# Mutating a minibinder against a phage integrase family protein

The target is a phage integrase family protein from Lachnospiraceae.

Target sequence: MEDEIPLVINYLRENPSLFNYGILFTFQTGLRVGELSALKPSDKHGRIIKVRRIEDKYRNENGKWVITIKEHSKTDAGNRDLILPSSACDTFEEIMKLRQDGEFLFEQNGKRIRGNAFNKHLSRICEKLDIPHRTMHKIRKTYGTTLIDNHVDERFITEQMGHADISTTKKLYYFSNKTRKAKEEQIEQAVYF

Starting binder sequence: MTPIELFFVMDDAQYIIDQQEASEETRKEIHIILKRLQEFKDAGFDSDDIEPYKEELNKLLNQ

In silico complex, binder last:
Amino acid sequence: MEDEIPLVINYLRENPSLFNYGILFTFQTGLRVGELSALKPSDKHGRIIKVRRIEDKYRNENGKWVITIKEHSKTDAGNRDLILPSSACDTFEEIMKLRQDGEFLFEQNGKRIRGNAFNKHLSRICEKLDIPHRTMHKIRKTYGTTLIDNHVDERFITEQMGHADISTTKKLYYFSNKTRKAKEEQIEQAVYF
Amino acid sequence: MTPIELFFVMDDAQYIIDQQEASEETRKEIHIILKRLQEFKDAGFDSDDIEPYKEELNKLLNQ
């Protein structure tokens, strides 16, 4: 683990804002930044968050960037119920206090906060703390490695992070029968932030 | 931990291809890498099979 992770976490907690809590929530959930940007308040159900859509960026025929929200198909591994640690539930409650009314969880000036805005904000935090630049992708990797380091079942990790289900996963089917409660406990014990 | 290691490598590749400033040449290179990683995922692999792709992707991530 890099020594800078506690510095970033402490900064995020000590400086409440919608952007900072969005970054903190990514530490606690491992969401892709496009999934974070596409969250709606109605996606949270107790100890889970329903990951159902993602910000999609592409260049159109004229070379211009187009940004849309793409629904995950029912067969997409990204379409998942992500089990939350209690700290993520707390962070979500703080986001709900800070957010503007709107369709998406993260809005500023009546518009959805785009994934690259989270990346730009994180870059400014790293500059303020005088530490190497990080992306939201590296935060997601920190979530994954934290679960590995705390011996969370590998199949469960890939399910949490929205990895595609394939033939290799068939070899791991013997772990599919864990109860929701047992999975909640694994995440709670593993995610220290 | 073989499947999870491959997942991280594939996740890195997907992130690079999704970058706004990724060139068409980079996208083609990553698509080839993703196809080969998918073949490893389907057929089985070890760390030595994956290592060259981890190195290539790390270079691109640090450009």

All structures and binding effects described here are predicted; none has been measured.

## I4->L/M10->F

Problem: Would the I4->L/M10->F variant be a stronger or a weaker candidate for binding?

Solution: Weaker, the prediction suggests, so the starting design remains the running best. Binder I4, on helix 1, rests against target I148, E154 and I157, while binder M10 grazes target H163. The variant has no reliable pose, and neither mutation can be blamed separately.

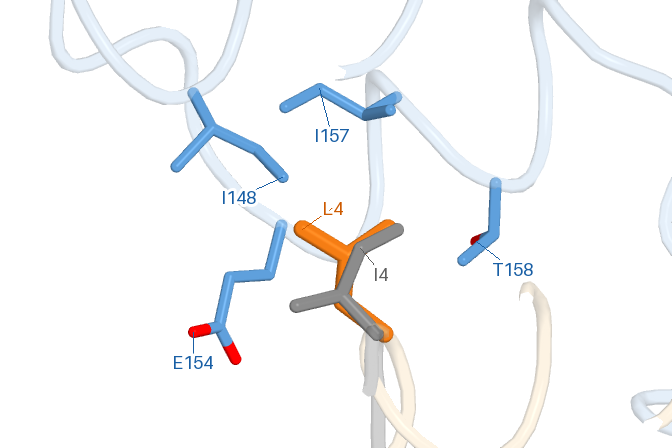
I4->L near target I148, E154, I157 and T158, with the old side chain gray, the new one orange and target residues blue. Only one of the repeated predictions is pictured each time, with dashes for its possible hydrogen bonds; the discussion ignores those that don't recur across predictions.

## D12->F

Problem: Is D12->F worth making?

Solution: Probably not; binding is predicted to fall. Binder D12, on helix 1, hydrogen-bonds to target H137 and forms a salt bridge with K141. Phenylalanine can do neither, which may explain why no clear pose emerges.

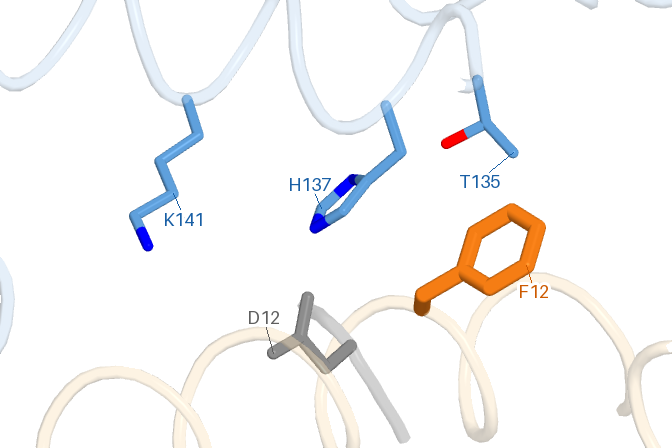
D12->F beside target T135, H137 and K141.

## Y15->N

Problem: Is Y15->N something I'd regret ordering?

Solution: No, predicted binding improves, and this becomes the running best. Both side chains lie against target H137 from helix 1. Elsewhere, binder F7 gains contact with target T158, and binder Q20 hydrogen-bonds to the backbone of target K57. The benefit may come from these adjustments more than from asparagine itself.

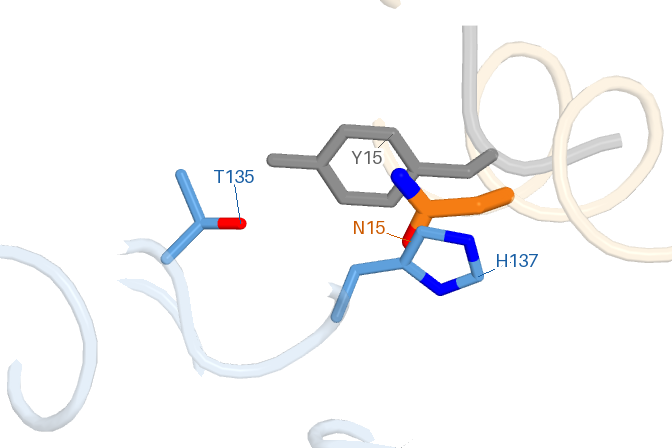
Y15->N beside target T135 and H137.

## D18->N

Problem: Does D18->N make a stronger or a weaker candidate?

Solution: Much weaker, by prediction. Binder D18, on helix 1, only brushes target R32 and I54, yet removing its charge leaves the binder's placement uncertain. Such light contacts do not explain so large a drop.

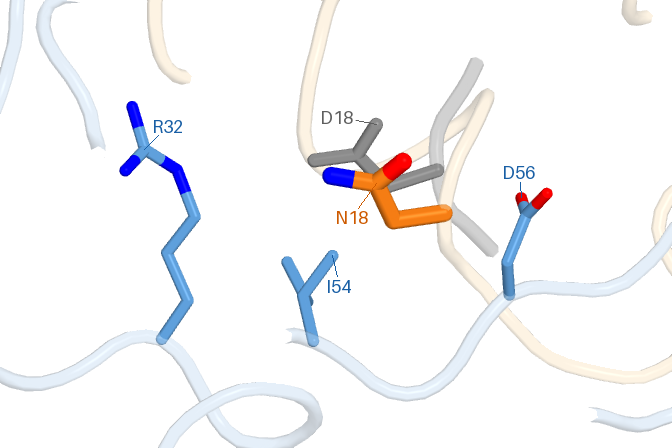
D18->N with target R32, I54 and D56.

## Q19->K

Problem: I'm thinking about Q19->K. Is it worth it?

Solution: Probably not; a steep fall in binding is predicted. Binder loop residue Q19 has only marginal contact with target V33 and N119. A longer, positive side chain may be unwelcome here, but without a dependable pose the cause stays open.

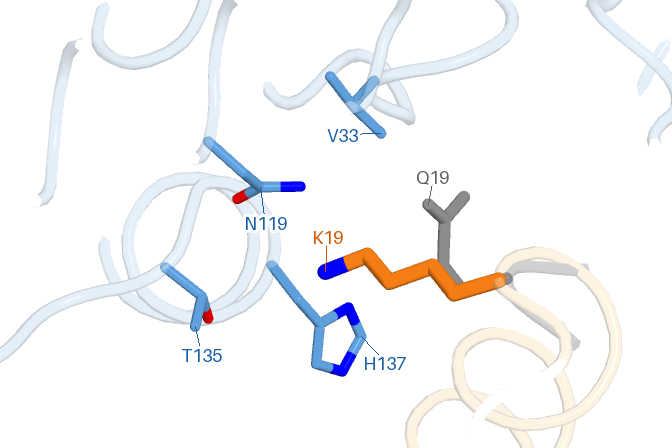
Q19->K laid onto the earlier design's pose, near target V33, N119, T135 and H137.

## M10->Q/I32->A

Problem: Would I regret ordering M10->Q/I32->A?

Solution: Probably; modelled binding gets worse, and the pose is unresolved. Binder M10 skims target H163, and binder I32, on helix 2, makes no lasting target contact. Alanine might loosen the binder's own packing, but the two effects are not separated.

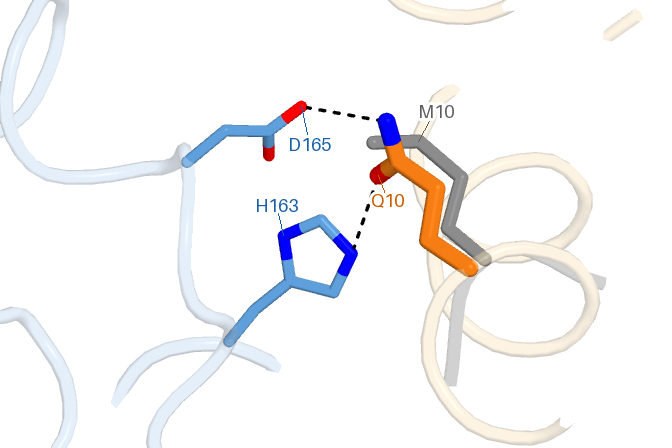
M10->Q near target H163 and D165.

## D12->W

Problem: Would D12->W strengthen or weaken binding?

Solution: It is predicted to weaken it greatly, leaving no trustworthy pose. Tryptophan replaces the small carboxylate that engages target H137 and K141. Both aromatic replacements lose, suggesting that greasy bulk cannot stand in for this polar pairing.

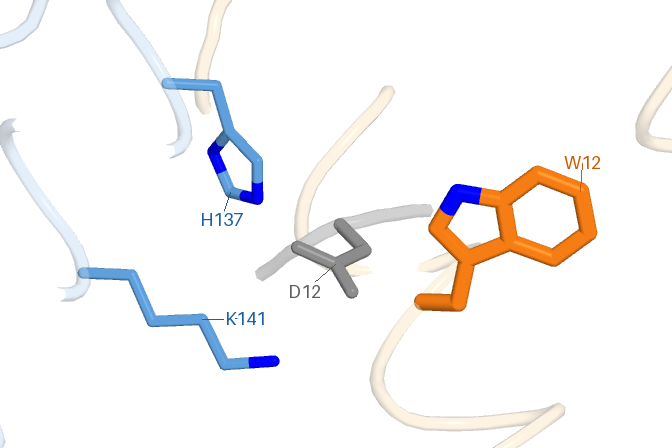
D12->W beside target H137 and K141.

## Q20->G

Problem: Is Q20->G worth a try?

Solution: Probably, yes. A gain in binding is predicted, and the mutation is kept. Binder loop residue Q20 hydrogen-bonds to the target K57 backbone and leans on K57 and W65; glycine merely grazes W65. However, the pose shifts: binder E21 meets target W65, and binder M10 and D49 reach target I166. A more flexible loop may permit this reseating.

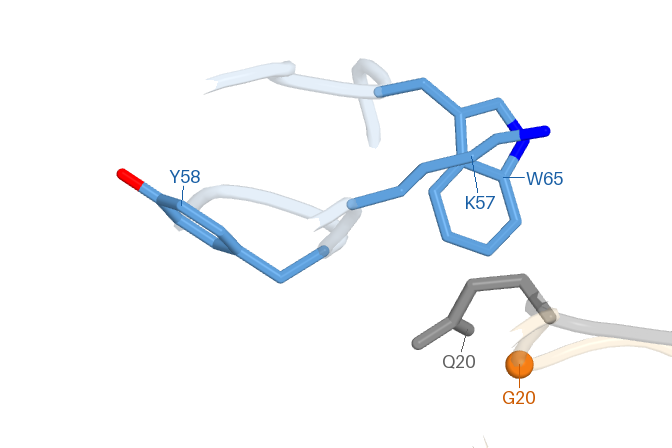
Q20->G with target K57, Y58 and W65.

## I4->E

Problem: Is I4->E an order I'd regret?

Solution: Probably; computed binding gets far worse. Binder I4 now sits against target I148 and E154. The variant cannot be placed reliably, but glutamate would plausibly give up nonpolar contact with I148 and repel E154.

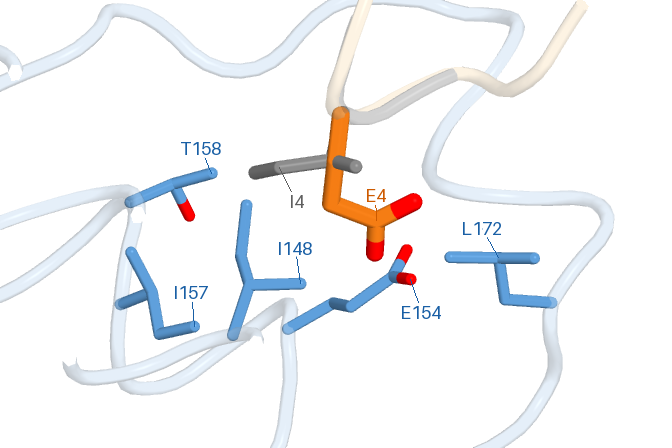
I4->E laid onto the earlier design's pose, near target I148, E154 and I157.

## L6->F

Problem: Is the L6->F variant a stronger or a weaker candidate?

Solution: Weaker, according to the prediction. Either side chain touches target I166 from helix 1. Binder F45 gains contact with that residue while binder M10 loses it, an exchange that does not clearly explain the decline.

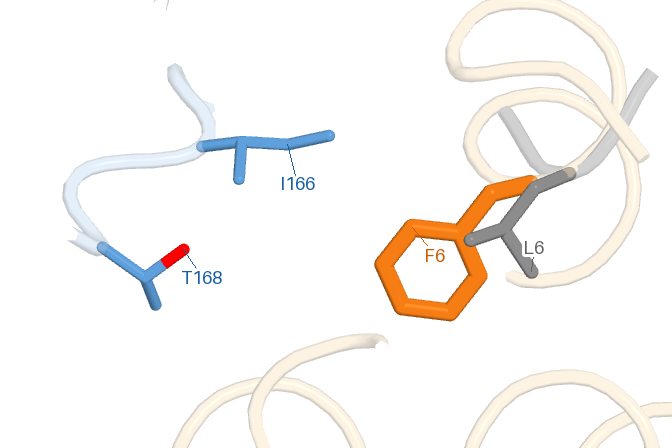
L6->F near target I166 and T168.

## Q14->Y

Problem: Would Q14->Y be worthwhile?

Solution: Probably, yes. Binding is predicted to improve, giving a new running best. Binder Q14, on helix 1, has no stable target partner, whereas tyrosine lies against target R32, A164 and I166. Its broad ring probably covers surface that glutamine leaves unused.

The pose also moves, bringing binder Y53 onto target I166 and binder D18 close to the like-charged target D56. Binder I4, M10 and D11 lose contact with target I148, I166 and H163, respectively.

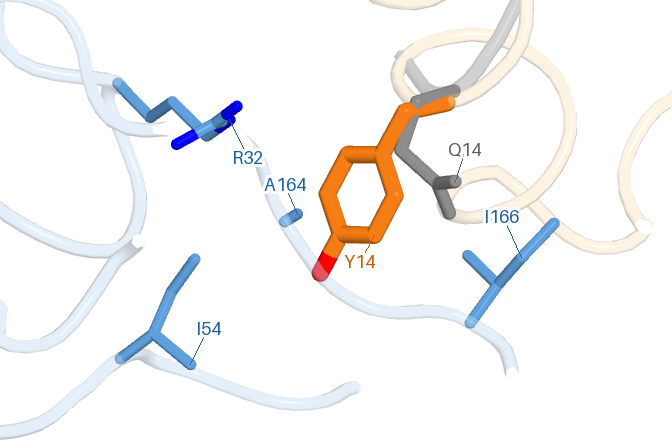
Q14->Y with target R32, I54, A164 and I166.

## F7->Y

Problem: Would I be sorry to have ordered F7->Y?

Solution: Probably; predicted binding drops sharply, with no convincing pose. Binder F7, on helix 1, nestles among target T158, M161, G162 and H163. Tyrosine adds only a hydroxyl, so this site may lack the room or a hydrogen-bond partner for it.

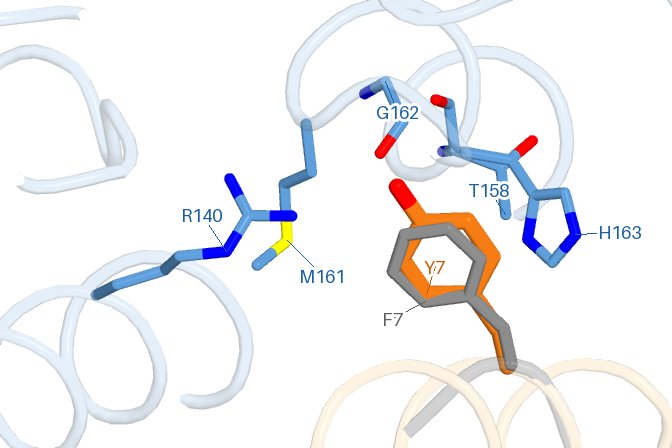
F7->Y laid onto the earlier design's pose, among target R140, T158, M161, G162 and H163.

## E21->D

Problem: Would E21->D give a stronger or a weaker binder?

Solution: A much weaker one is predicted. From the loop, binder E21 forms a salt bridge with target R59 and rests on W65. Aspartate keeps the charge but is one carbon shorter, so reach may matter, although the variant's pose is too uncertain to confirm this.

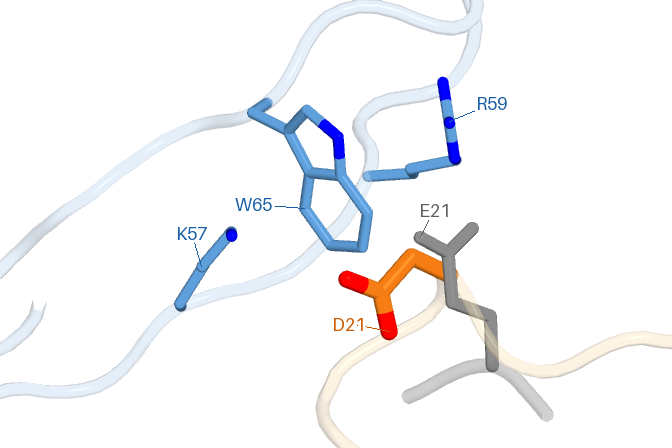
E21->D laid onto the earlier design's pose, near target K57, R59 and W65.

## P3->D/A22->P

Problem: I'm considering P3->D/A22->P. Is it worth it?

Solution: Probably not; binding is expected to fall a long way, and no firm pose appears. Neither binder P3, on helix 1, nor binder A22, in the loop, consistently touches the target. Contacts offer no explanation, though removing or adding proline can alter backbone shape.

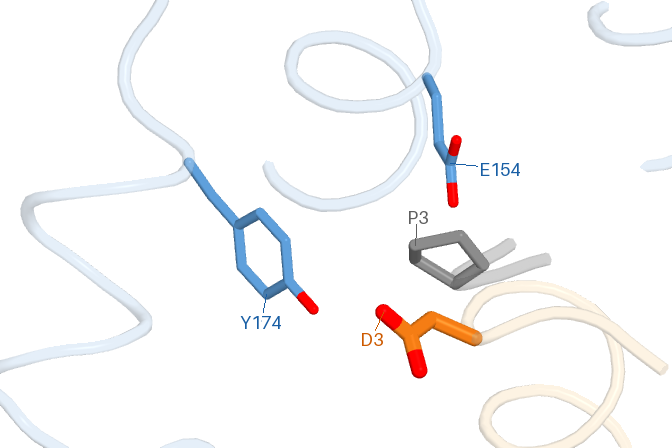
P3->D near target E154 and Y174.

## N15->Y

Problem: Is N15->Y something I'd regret?

Solution: Not really; predicted binding is about the same, and the running best keeps N15. Both residues touch target H137, though binder E21 loses its packing against target W65. Asparagine's earlier advantage apparently depends on the surrounding design.

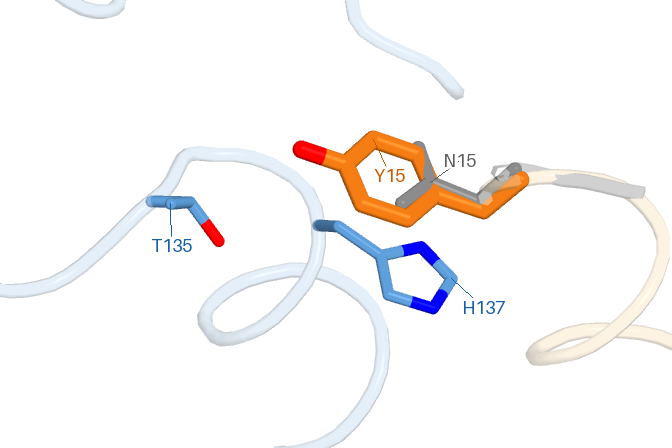
N15->Y beside target T135 and H137.

## D18->N/A22->P

Problem: Would D18->N/A22->P be a stronger or a weaker candidate?

Solution: Stronger, the prediction suggests, and both mutations are carried forward. Binder D18 sits near the negative target D56, whereas neutral N18 just brushes D56 and K57. Binder position 22 still has no steady partner. Binder E21 and Q63 gain hydrogen bonds to target W65 and R59, respectively, and binder L60 settles against W65.

Reduced repulsion and a stiffer loop could each contribute. D18->N alone loses heavily in an earlier design, before the pose shifts put these charges close, so its effect may depend on the pose or on P22.

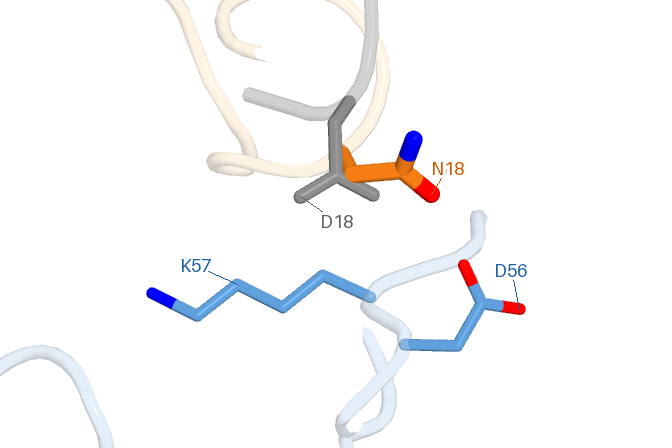
D18->N beside target D56 and K57.

## M10->Q

Problem: Is M10->Q worth making on its own?

Solution: Probably, yes. A gain in binding is predicted, and it joins the running best. Neither side chain holds a target contact here. Binder P52 newly meets target S167, but the link to the mutation is unclear. The earlier loss with M10->Q/I32->A may reflect I32->A or the different background.

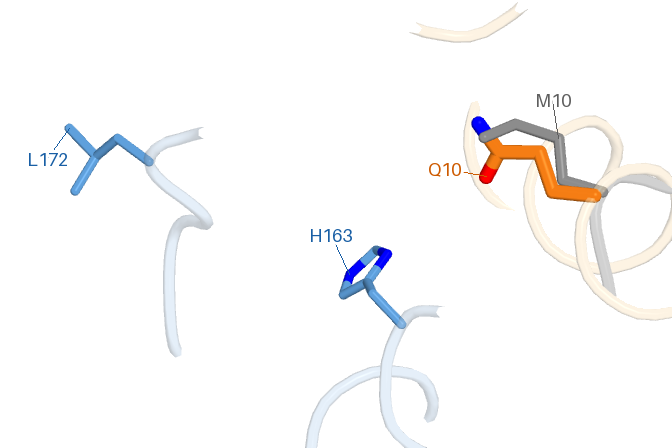
M10->Q near target H163 and L172.

## What this target wants from a binder

The overall best carries M10->Q/Q14->Y/Y15->N/D18->N/Q20->G/A22->P. It is predicted to bind far better than the start, with a confidently modelled interface.

Final binder sequence: MTPIELFFVQDDAYNIINQGEPSEETRKEIHIILKRLQEFKDAGFDSDDIEPYKEELNKLLNQ

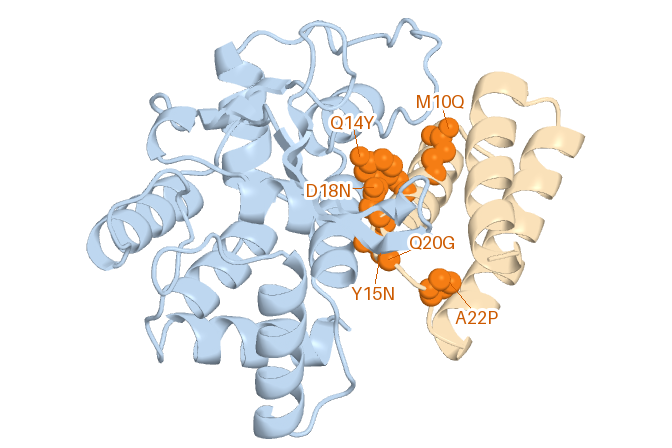
The final complex, with the target pale blue, the binder pale orange and side chains that differ from the start as orange spheres.

On helix 1, the predictions favor nonpolar side chains at binder I4, F7 and F8, facing the target patch around I148, I157 and M161. They favor acids next to these: binder D11 pairs with target R32 and R140, and binder D12 with target H137 and K141. Tyrosine at binder position 14 reaches target I166, which P52, Y53 and E56 of binder helix 3 also contact, while binder D49 pairs with target K171.

Around the loop, they favor binder G20, the combination of N18 and P22, and a glutamate at 21 long enough to reach target R59 and W65, joined there by binder Q63 and L60.

They disfavor glutamate at binder position 4, phenylalanine at 6, tyrosine at 7, aromatics at 12, lysine at 19 and aspartate at 21. Results at 10, 15, 18 and 22 vary with the accompanying mutations, so these positions deserve another look whenever the pose changes.